The target is the J domain of chaperone protein DnaJ from Leptospira borgpetersenii serovar Hardjo-bovis.

Target sequence: SYYDILGVSKSANDEEIKSAYRKLAIKYHPDKNKGNKESEEKFKEATEAYEILRDPKKRQAYDQFG

Starting antibody Fv (heavy H: and light L:, each numbered sequentially; target residues carry no prefix): VH: QVQLQQSGPEVVKPGASVKMSCKASGYNFTYSFIHWVRQKPGQGLDWIGYILLGYGVPDYDEKFKGKATLTSDTSTSTAYMELSSLRSEDTAVYYCARLGSIFSKTSSDDYWGQGTLVTVSS VL: DIVMTQSPDSLAVSLGERVTMNCKSSQSLFDDDEDGNRLAWYQQKPGQSPKLLIYWASNRASGVPDRFSGSGSGTDFTLTISSVQAEDVAVYYCQQFNFPTTFGGGTKLEIK

This is the structural model for those sequences.
Amino acid sequence: SYYDILGVSKSANDEEIKSAYRKLAIKYHPDKNKGNKESEEKFKEATEAYEILRDPKKRQAYDQFG
Amino acid sequence: QVQLQQSGPEVVKPGASVKMSCKASGYNFTYSFIHWVRQKPGQGLDWIGYILLGYGVPDYDEKFKGKATLTSDTSTSTAYMELSSLRSEDTAVYYCARLGSIFSKTSSDDYWGQGTLVTVSS
Amino acid sequence: DIVMTQSPDSLAVSLGERVTMNCKSSQSLFDDDEDGNRLAWYQQKPGQSPKLLIYWASNRASGVPDRFSGSGSGTDFTLTISSVQAEDVAVYYCQQFNFPTTFGGGTKLEIK
């Protein structure tokens, strides 16, 4: 799930989600991990999860339909 | 070789909006966080927020939510900031920056634009 | 959010003097995962954009003279200029880069 990708609970608040995303974005950022395909994929995956979970409407839809 | 080129100065009336640009060149900025920083005359530096250039994902300091809107155009490697409902206290120089040093202890690849002066005057 | 407090607000020194300026954060800036402090120092000369001097509390940025050094950890940090030169006239800002990032109020350095 997107919650598992960010390492947060389904009940996480906006600040917990934001904090979790920032840590992952820094850890896997392509500038830090140049040429590492696995890190780039994790960065993209975390960014996609955050894009959905940061928006209340998108998050509600995700929670309802997956 | 890496450059952040900001749009020119703006003079506007209270209540107006302004949209400024920060064009990145000389580097692959697809995954770059472009930060925006305000500096009022004679004052310090205020972080406004950032945008992840290739994805268009912004984040803001709470006090700038509703005032600033950050967007990007990946095809031109350009970040944009729109400031709305301008008042005289919004008069400031607005910088964009790429702060690569936050990702690595061994790299100091930081770049700042030259700043865009916005003057709000009746 | 994390409040950054710099001191002094300003100081004036003679050429060649050793200068220290301080930066305190309201929370620890130590990042367990990175094993380092998320603190940077910037120099801003009149009419110019800020320039990175020190990152991760103690790492000197490329092209920065050896006379600049950063130290400290946790909540207390220091920028030292071992022998002040005329071109060091500027305002110095500390920055914490846990997001949202915040800057200190600055320390203005002048030459007597």

All structures and binding effects here are computed predictions, not laboratory measurements.

## Trial 1

Q: I can only afford variants that improve binding. Does H:Tyr55Gly qualify?

A: It doesn't; predicted binding goes down. The CDR-H2 tyrosine rests against Thr47 on a target helix, whereas glycine only grazes Glu51. Nearby, H:Val57 replaces H:Pro58 against Arg54, and H:Asp59 no longer presses on Lys18. Removing the ring probably leaves Thr47 less well covered.

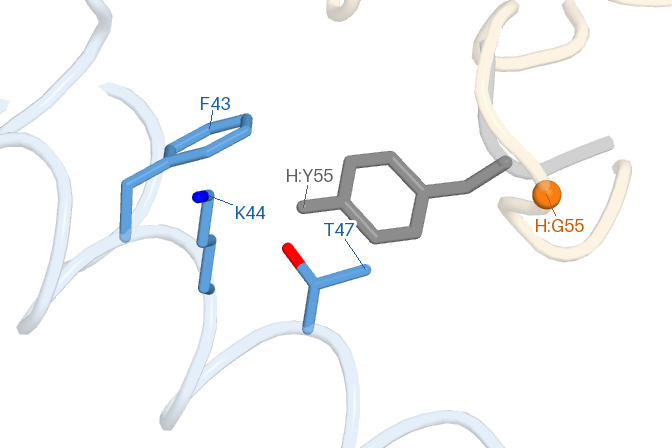
H:Tyr55Gly near Phe43, Lys44 and Thr47, with the old side chain gray, the new one orange and target residues blue. The close-ups each come from a single predicted structure, whose polar contacts are dashed; some don't hold up in repeat predictions, and the text doesn't count them.

## Trial 2

Q: I'm worried H:Tyr55Gln might wreck binding. Should I be?

A: Yes, binding is predicted to worsen greatly. The tyrosine that covers Thr47 becomes a flexible, polar side chain, and the complex can no longer be modelled reliably. A broad ring seems to suit this spot, though the contacts don't explain why glutamine fares worse than glycine.

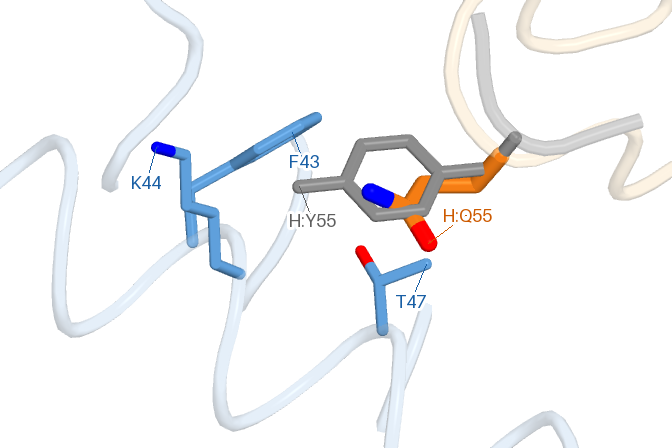
H:Tyr55Gln near Phe43, Lys44 and Thr47.

## Trial 3

Q: May I ask whether H:Val57Leu with H:Phe103Trp is bad news for binding?

A: No, the prediction is good news. In CDR-H3, tryptophan keeps phenylalanine's contacts with Ile26 and His29 and extends to Ala25. In CDR-H2, leucine keeps valine's contact with Glu51 but leaves Tyr50, while H:Pro58 slips off Arg54.

Elsewhere, H:Ser104 meets Lys32, L:Glu34 reaches Ile26, and H:Asp109 forms a salt bridge with Lys34. The larger ring may cover the nonpolar helix end better, but neither swap is tested alone. Both enter the working design.

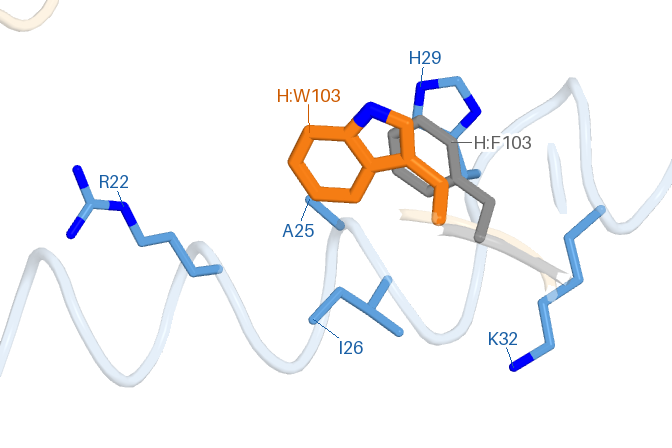
H:Phe103Trp near Arg22, Ala25, Ile26, His29 and Lys32.

## Trial 4

Q: Does H:Asp59Leu improve binding to the target?

A: No, it makes predicted binding much worse, with no dependable pose. This CDR-H2 aspartate lies against Lys18, and in the starting design it forms salt bridges with Lys18 and Arg22. Leucine is similar in size but uncharged, so it probably suits this positive patch poorly.

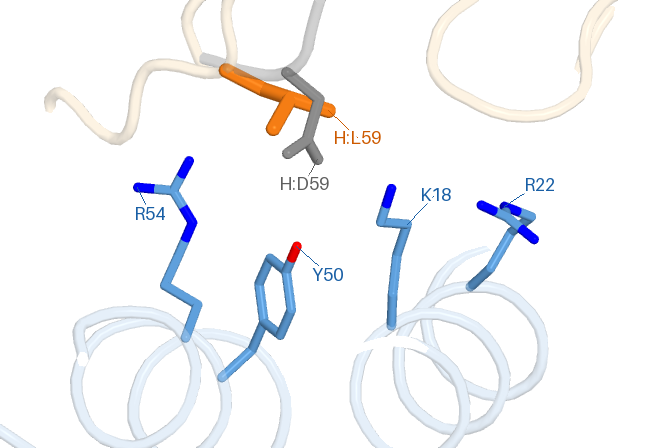
H:Asp59Leu near Lys18, Arg22, Tyr50 and Arg54.

## Trial 5

Q: My budget covers only improvements. Does the set H:Gly100Lys, H:Trp103Tyr and L:Glu34Tyr qualify?

A: It doesn't; computed binding drops sharply, and the binder's placement becomes uncertain. In the working design, H:Gly100 brushes Asp31, H:Trp103 covers Ala25, Ile26 and His29, and L:Glu34 touches Ile26 and pairs with Lys32. Lysine may crowd the space beside Asp31, and tyrosine cannot preserve the light chain's salt bridge, but the causes can't be separated.

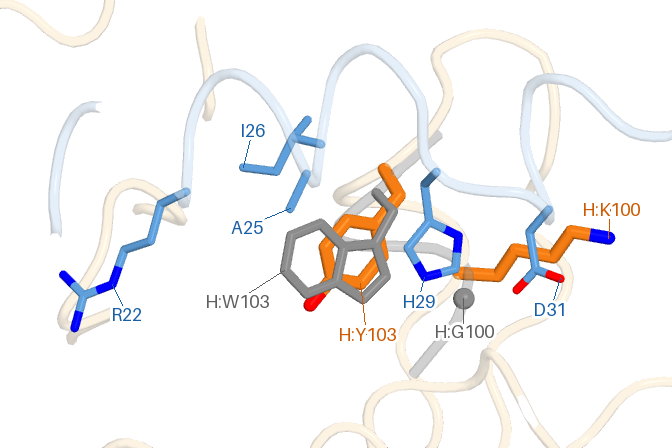
H:Trp103Tyr and H:Gly100Lys near Arg22, Ala25, Ile26, His29 and Asp31.

## Trial 6

Q: Should I worry that H:Phe33Leu, H:Tyr55Trp and H:Trp103Arg might wreck binding?

A: Yes, binding is expected to suffer badly, and no trustworthy pose emerges. H:Phe33 in CDR-H1 nestles against Tyr21, His29 and Phe43, H:Tyr55 against Thr47, and H:Trp103 against Ala25, Ile26 and His29. Shrinking the first ring, enlarging the second and replacing the third with a charged side chain could each disturb the fit.

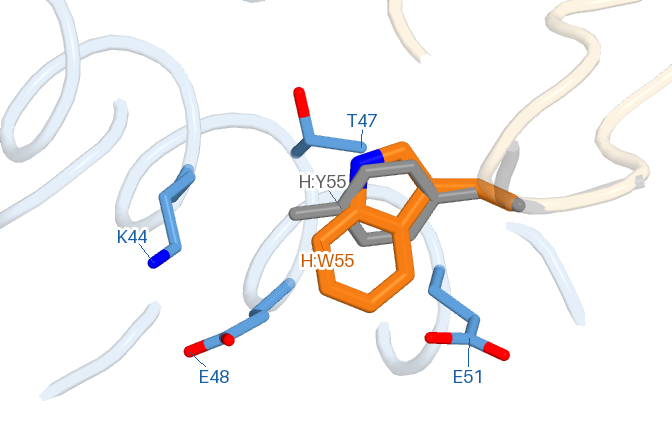
H:Tyr55Trp, laid onto the earlier design's pose, near Lys44, Thr47, Glu48 and Glu51.

## Trial 7

Q: If you don't mind my asking, is H:Leu52Ser with H:Leu57Ile bad news for binding?

A: Yes, the prediction is very bad news, with no convincing arrangement of the complex. These CDR-H2 leucines lean on Phe43 and Glu51, respectively. Small, polar serine offers little to a phenyl ring, while isoleucine changes the side chain's branching. The lost nonpolar cover on Phe43 is a plausible cause, though it isn't isolated.

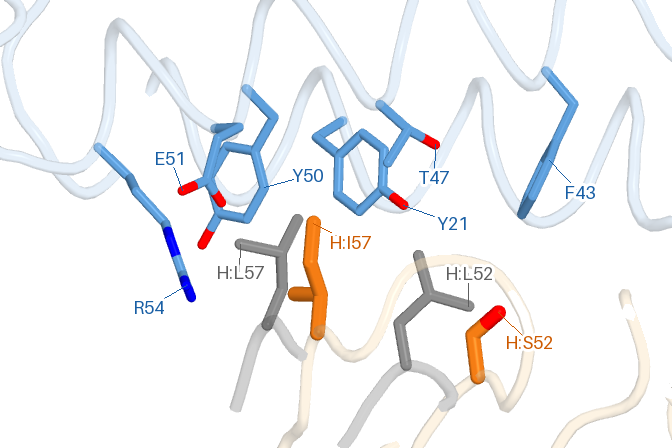
H:Leu57Ile and H:Leu52Ser near Tyr21, Phe43, Thr47, Tyr50, Glu51 and Arg54.

## Trial 8

Q: Do H:Leu52Arg, H:Leu57Ser and H:Asp109Asn together improve binding?

A: No, modelled binding is far worse, and the pose is unreliable. The leucines against Phe43 and Glu51 become charged and polar, respectively, while asparagine removes the charge that pairs CDR-H3 with Lys34. The set probably sacrifices both nonpolar contact and electrostatic attraction.

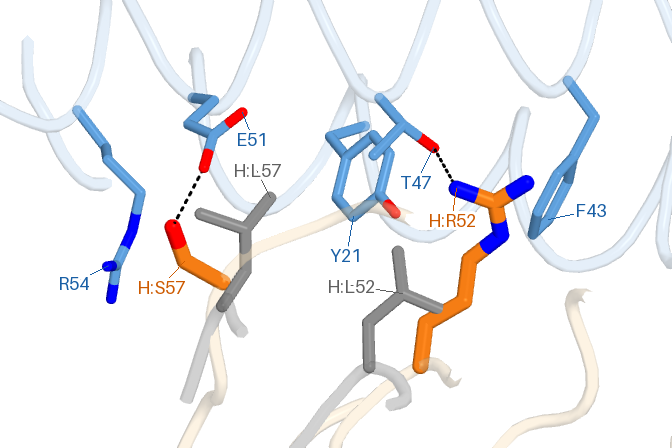
H:Leu52Arg and H:Leu57Ser near Tyr21, Phe43, Thr47, Glu51 and Arg54.

## Trial 9

Q: I can only pay for better binders. Does L:Glu34Asp qualify?

A: It qualifies; predicted binding goes up. The shorter CDR-L1 acid keeps the salt bridge to Lys32 and gives up Ile26. H:Trp103 now reaches Asp31 and Lys32, although H:Ser104 leaves Lys32, the H:Asp109 bridge to Lys34 breaks, and L:Arg38 comes near the similarly positive Lys32.

Aspartate may hold the lysine with less flexibility while keeping its charge away from nonpolar Ile26. The swap joins the working design.

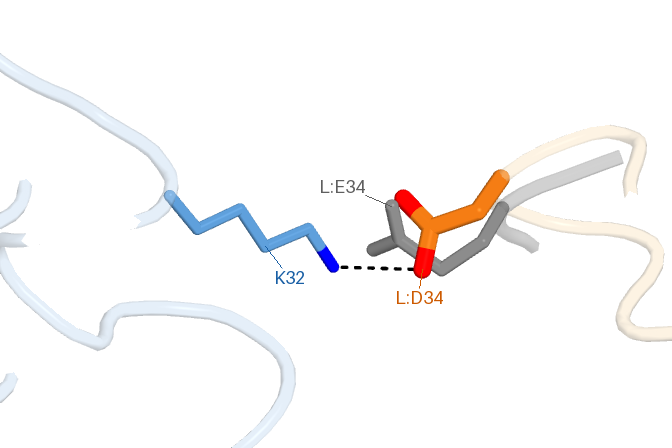
L:Glu34Asp near Lys32, with the old binder laid onto the new pose.

## Trial 10

Q: I'm worried H:Leu52Tyr, H:Arg98Asn and L:Phe99Trp might ruin binding. Should I be?

A: Yes, binding is predicted to fall steeply. H:Tyr52 adds Pro30 to leucine's contact with Phe43, and L:Trp99 in CDR-L3 spreads from Arg22 and Ile26 to Tyr21, Ala25 and His29. However, H:Asn98 loses arginine's salt bridge to Asp31 and finds no lasting partner.

The binder shifts, and H:Tyr31 loses Pro30, Phe43 and its backbone hydrogen bond to His29. The bigger rings may gain their contacts by displacing better ones, or the missing bridge may be responsible.

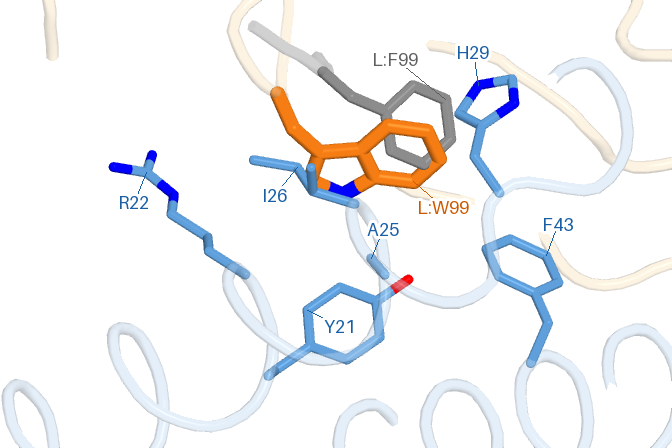
L:Phe99Trp near Tyr21, Arg22, Ala25, Ile26, His29 and Phe43, with the old binder laid onto the new pose.

## Trial 11

Q: May I ask whether H:Tyr31Leu is bad news for the binder?

A: Yes, it's bad news for predicted binding. Leucine keeps this CDR-H1 position against Pro30, Phe43 and Lys44 and adds Glu40, but the hydrogen bond to Lys44 and the backbone bond to His29 disappear. H:Leu52 gains Thr47 and H:Trp103 hydrogen-bonds to His29, while H:Asp59 and H:Trp103 ease off Lys18 and Lys32, respectively. In this setting, the gains apparently don't repay the losses.

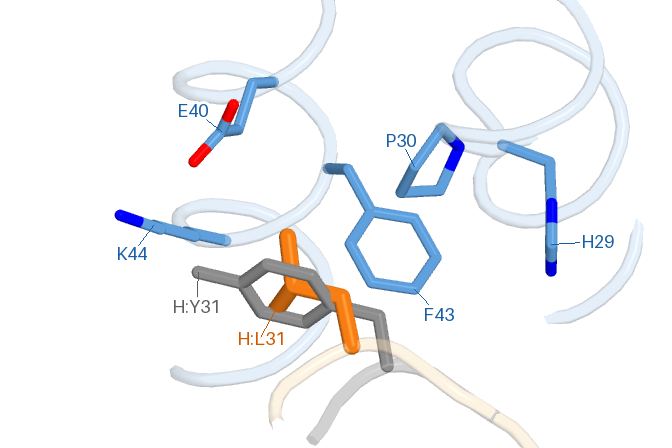
H:Tyr31Leu near His29, Pro30, Glu40, Phe43 and Lys44.

## Trial 12

Q: Does combining H:Tyr55Lys, H:Trp103Gly and L:Phe99Tyr improve binding?

A: No, it makes computed binding much worse. H:Lys55 keeps Thr47 and gains a salt bridge to Glu51, but H:Gly103 only skims His29, Asp31 and Lys32, which tryptophan covered along with Ile26. L:Tyr99 keeps Arg22 and also lets go of Ile26.

The pose moves, breaking the backbone hydrogen bonds from H:Tyr31 to His29 and H:Pro58 to Arg54. Uncovering Ile26 and His29 probably costs more than the new bridge returns.

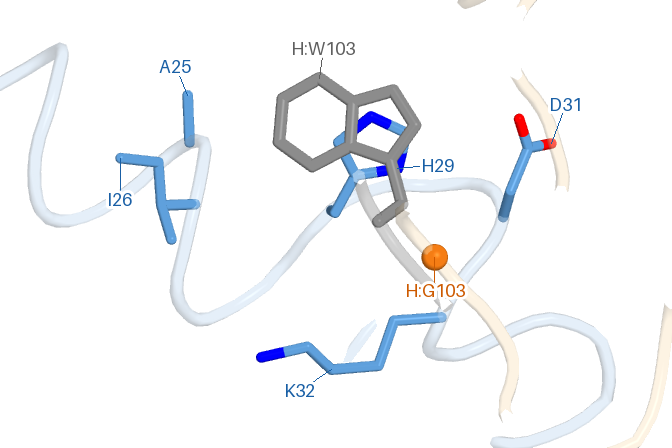
H:Trp103Gly near Ala25, Ile26, His29, Asp31 and Lys32.

## Trial 13

Q: With budget only for gains in binding, does H:Trp103Tyr on its own qualify?

A: It doesn't; expected binding goes down. Tyrosine holds Ile26 and His29 but falls short of Asp31 and Lys32. L:Arg38 no longer sits near Lys32, yet here that relief from like charges seems too small to offset the reduced coverage of the target's loop.

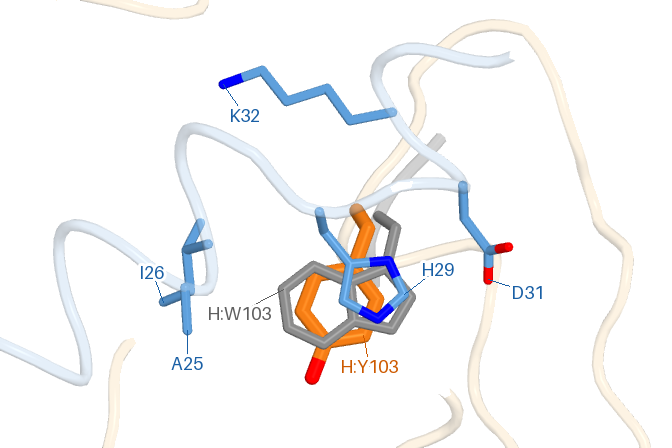
H:Trp103Tyr near Ala25, Ile26, His29, Asp31 and Lys32.

## Trial 14

Q: Should I fear that H:Tyr31Leu, H:Ile102Glu and H:Trp103Tyr together might wreck binding?

A: No, they are predicted to enhance it. H:Leu31 again trades tyrosine's hydrogen bonds for contact with Glu40, and H:Tyr103 again keeps just Ile26 and His29. Neither isoleucine nor glutamate at H:102 touches the target consistently. H:Leu52 gains Thr47, H:Asp109 recovers its bridge to Lys34, and L:Arg38 is no longer close to Lys32.

Two of these swaps lower predicted binding individually, so context matters. Glutamate might reshape CDR-H3 or attract the target's lysines from a distance, but it is never tested alone, and the other swaps may interact. All three enter the working design.

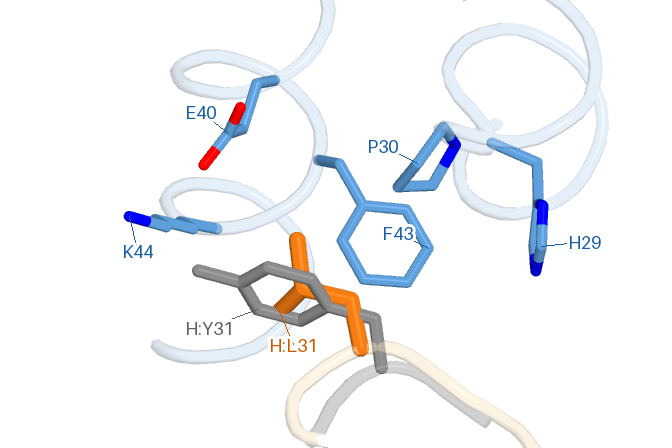
H:Tyr31Leu near His29, Pro30, Glu40, Phe43 and Lys44.

## Trial 15

Q: Would you mind telling me whether H:Pro58Ala with L:Phe30Tyr is bad news for binding?

A: Yes, the computed result is bad news. Alanine preserves proline's backbone hydrogen bond to Arg54, and neither ring at L:30 in CDR-L1 makes steady target contact. H:Leu31 even gains a backbone bond to His29, and H:Leu57 reaches Tyr50 and Arg54. The contacts don't explain the decline, though losing proline's rigidity might loosen CDR-H2.

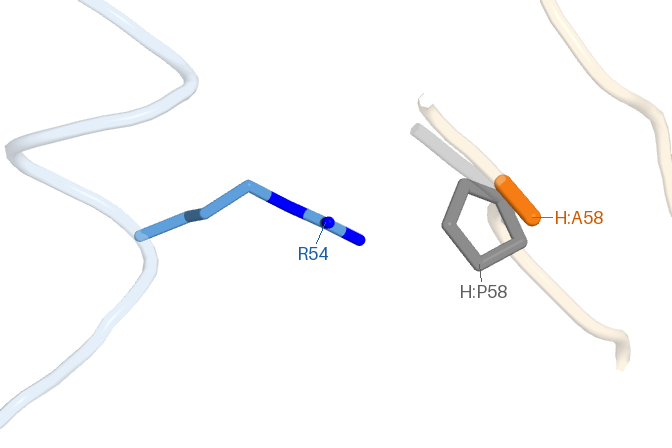
H:Pro58Ala near Arg54.

## Trial 16

Q: Does H:Leu57Tyr improve binding to the target?

A: No, predicted binding is far worse. Leucine touches Glu51, while tyrosine also spreads over Thr47, Tyr50 and Arg54. Its neighbors lose out: H:Leu52 leaves Thr47, H:Pro58 loses its backbone bond to Arg54, and H:Asp59 loses its hydrogen bond to Tyr50, though it gains a bridge to Arg22. The ring seems too bulky to share this helix face with the rest of the loop.

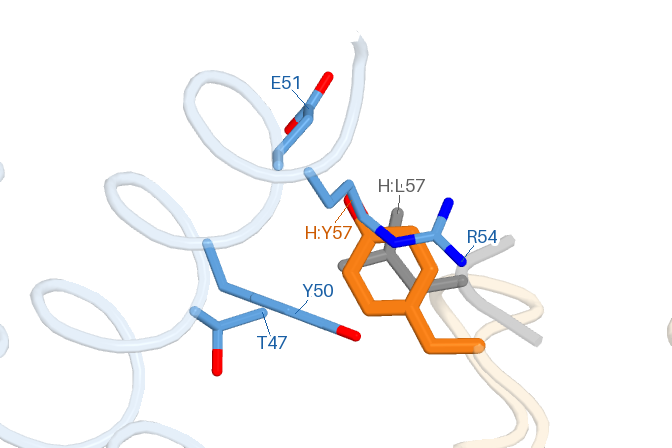
H:Leu57Tyr near Thr47, Tyr50, Glu51 and Arg54.

## Trial 17

Q: I can fund only improved binders. Does the set H:Asp59Trp, H:Arg98His and H:Ser104Tyr qualify?

A: It doesn't; modelled binding plunges, leaving no credible pose. H:Asp59 bridges to Lys18 and Arg54 and hydrogen-bonds to Tyr50, H:Arg98 pairs with Asp31, and H:Ser104 lightly brushes Asp31. Tryptophan and the mostly neutral histidine probably cannot replace those charges, and tyrosine adds bulk beside the target's loop. No single swap can be blamed.

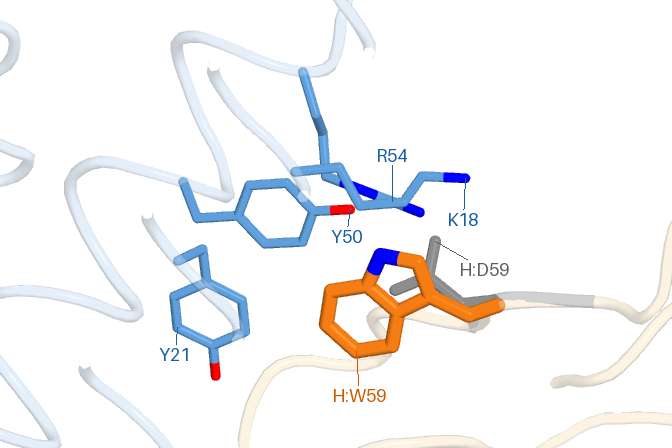
H:Asp59Trp, laid onto the earlier design's pose, near Lys18, Tyr21, Tyr50 and Arg54.

## What the predictions favor

The best design comes from trial 14 and is predicted to bind far better than the start, with a confidently modelled interface. It carries H:Tyr31Leu, H:Val57Leu, H:Ile102Glu, H:Phe103Tyr and L:Glu34Asp.

Final sequence: VH: QVQLQQSGPEVVKPGASVKMSCKASGYNFTLSFIHWVRQKPGQGLDWIGYILLGYGLPDYDEKFKGKATLTSDTSTSTAYMELSSLRSEDTAVYYCARLGSEYSKTSSDDYWGQGTLVTVSS VL: DIVMTQSPDSLAVSLGERVTMNCKSSQSLFDDDDDGNRLAWYQQKPGQSPKLLIYWASNRASGVPDRFSGSGSGTDFTLTISSVQAEDVAVYYCQQFNFPTTFGGGTKLEIK

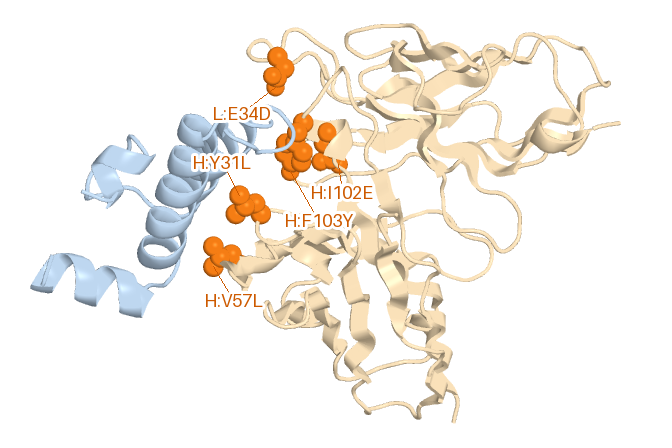
The whole final complex, with the target pale blue, the binder pale orange and side chains that differ from the start as orange spheres.

The predictions favor a nonpolar and aromatic center. H:Leu31, H:Phe33 and H:Leu52 surround Phe43, H:Tyr55 rests on Thr47, and a moderately sized H:Leu57 meets Glu51. An aromatic ring at H:103 covers Ile26 and His29, with L:Phe99 against Arg22. Leucine at H:31 and tyrosine at H:103 are favored only in combination with each other and H:Glu102.

Around that center, they favor complementary charges: H:Asp59 for Lys18 and Arg54, H:Arg98 for Asp31, H:Asp109 for Lys34, and a short acid at L:34 for Lys32. The evidence is most direct for H:59 and L:34, where single swaps are tested.

They argue against removing those charges, replacing the rings at H:55 or H:103 with glycine or flexible polar side chains, making H:52 polar, or putting a bulky ring at H:57. Extra contacts from one side chain appear to be a poor trade when its neighbors lose their hold on the target.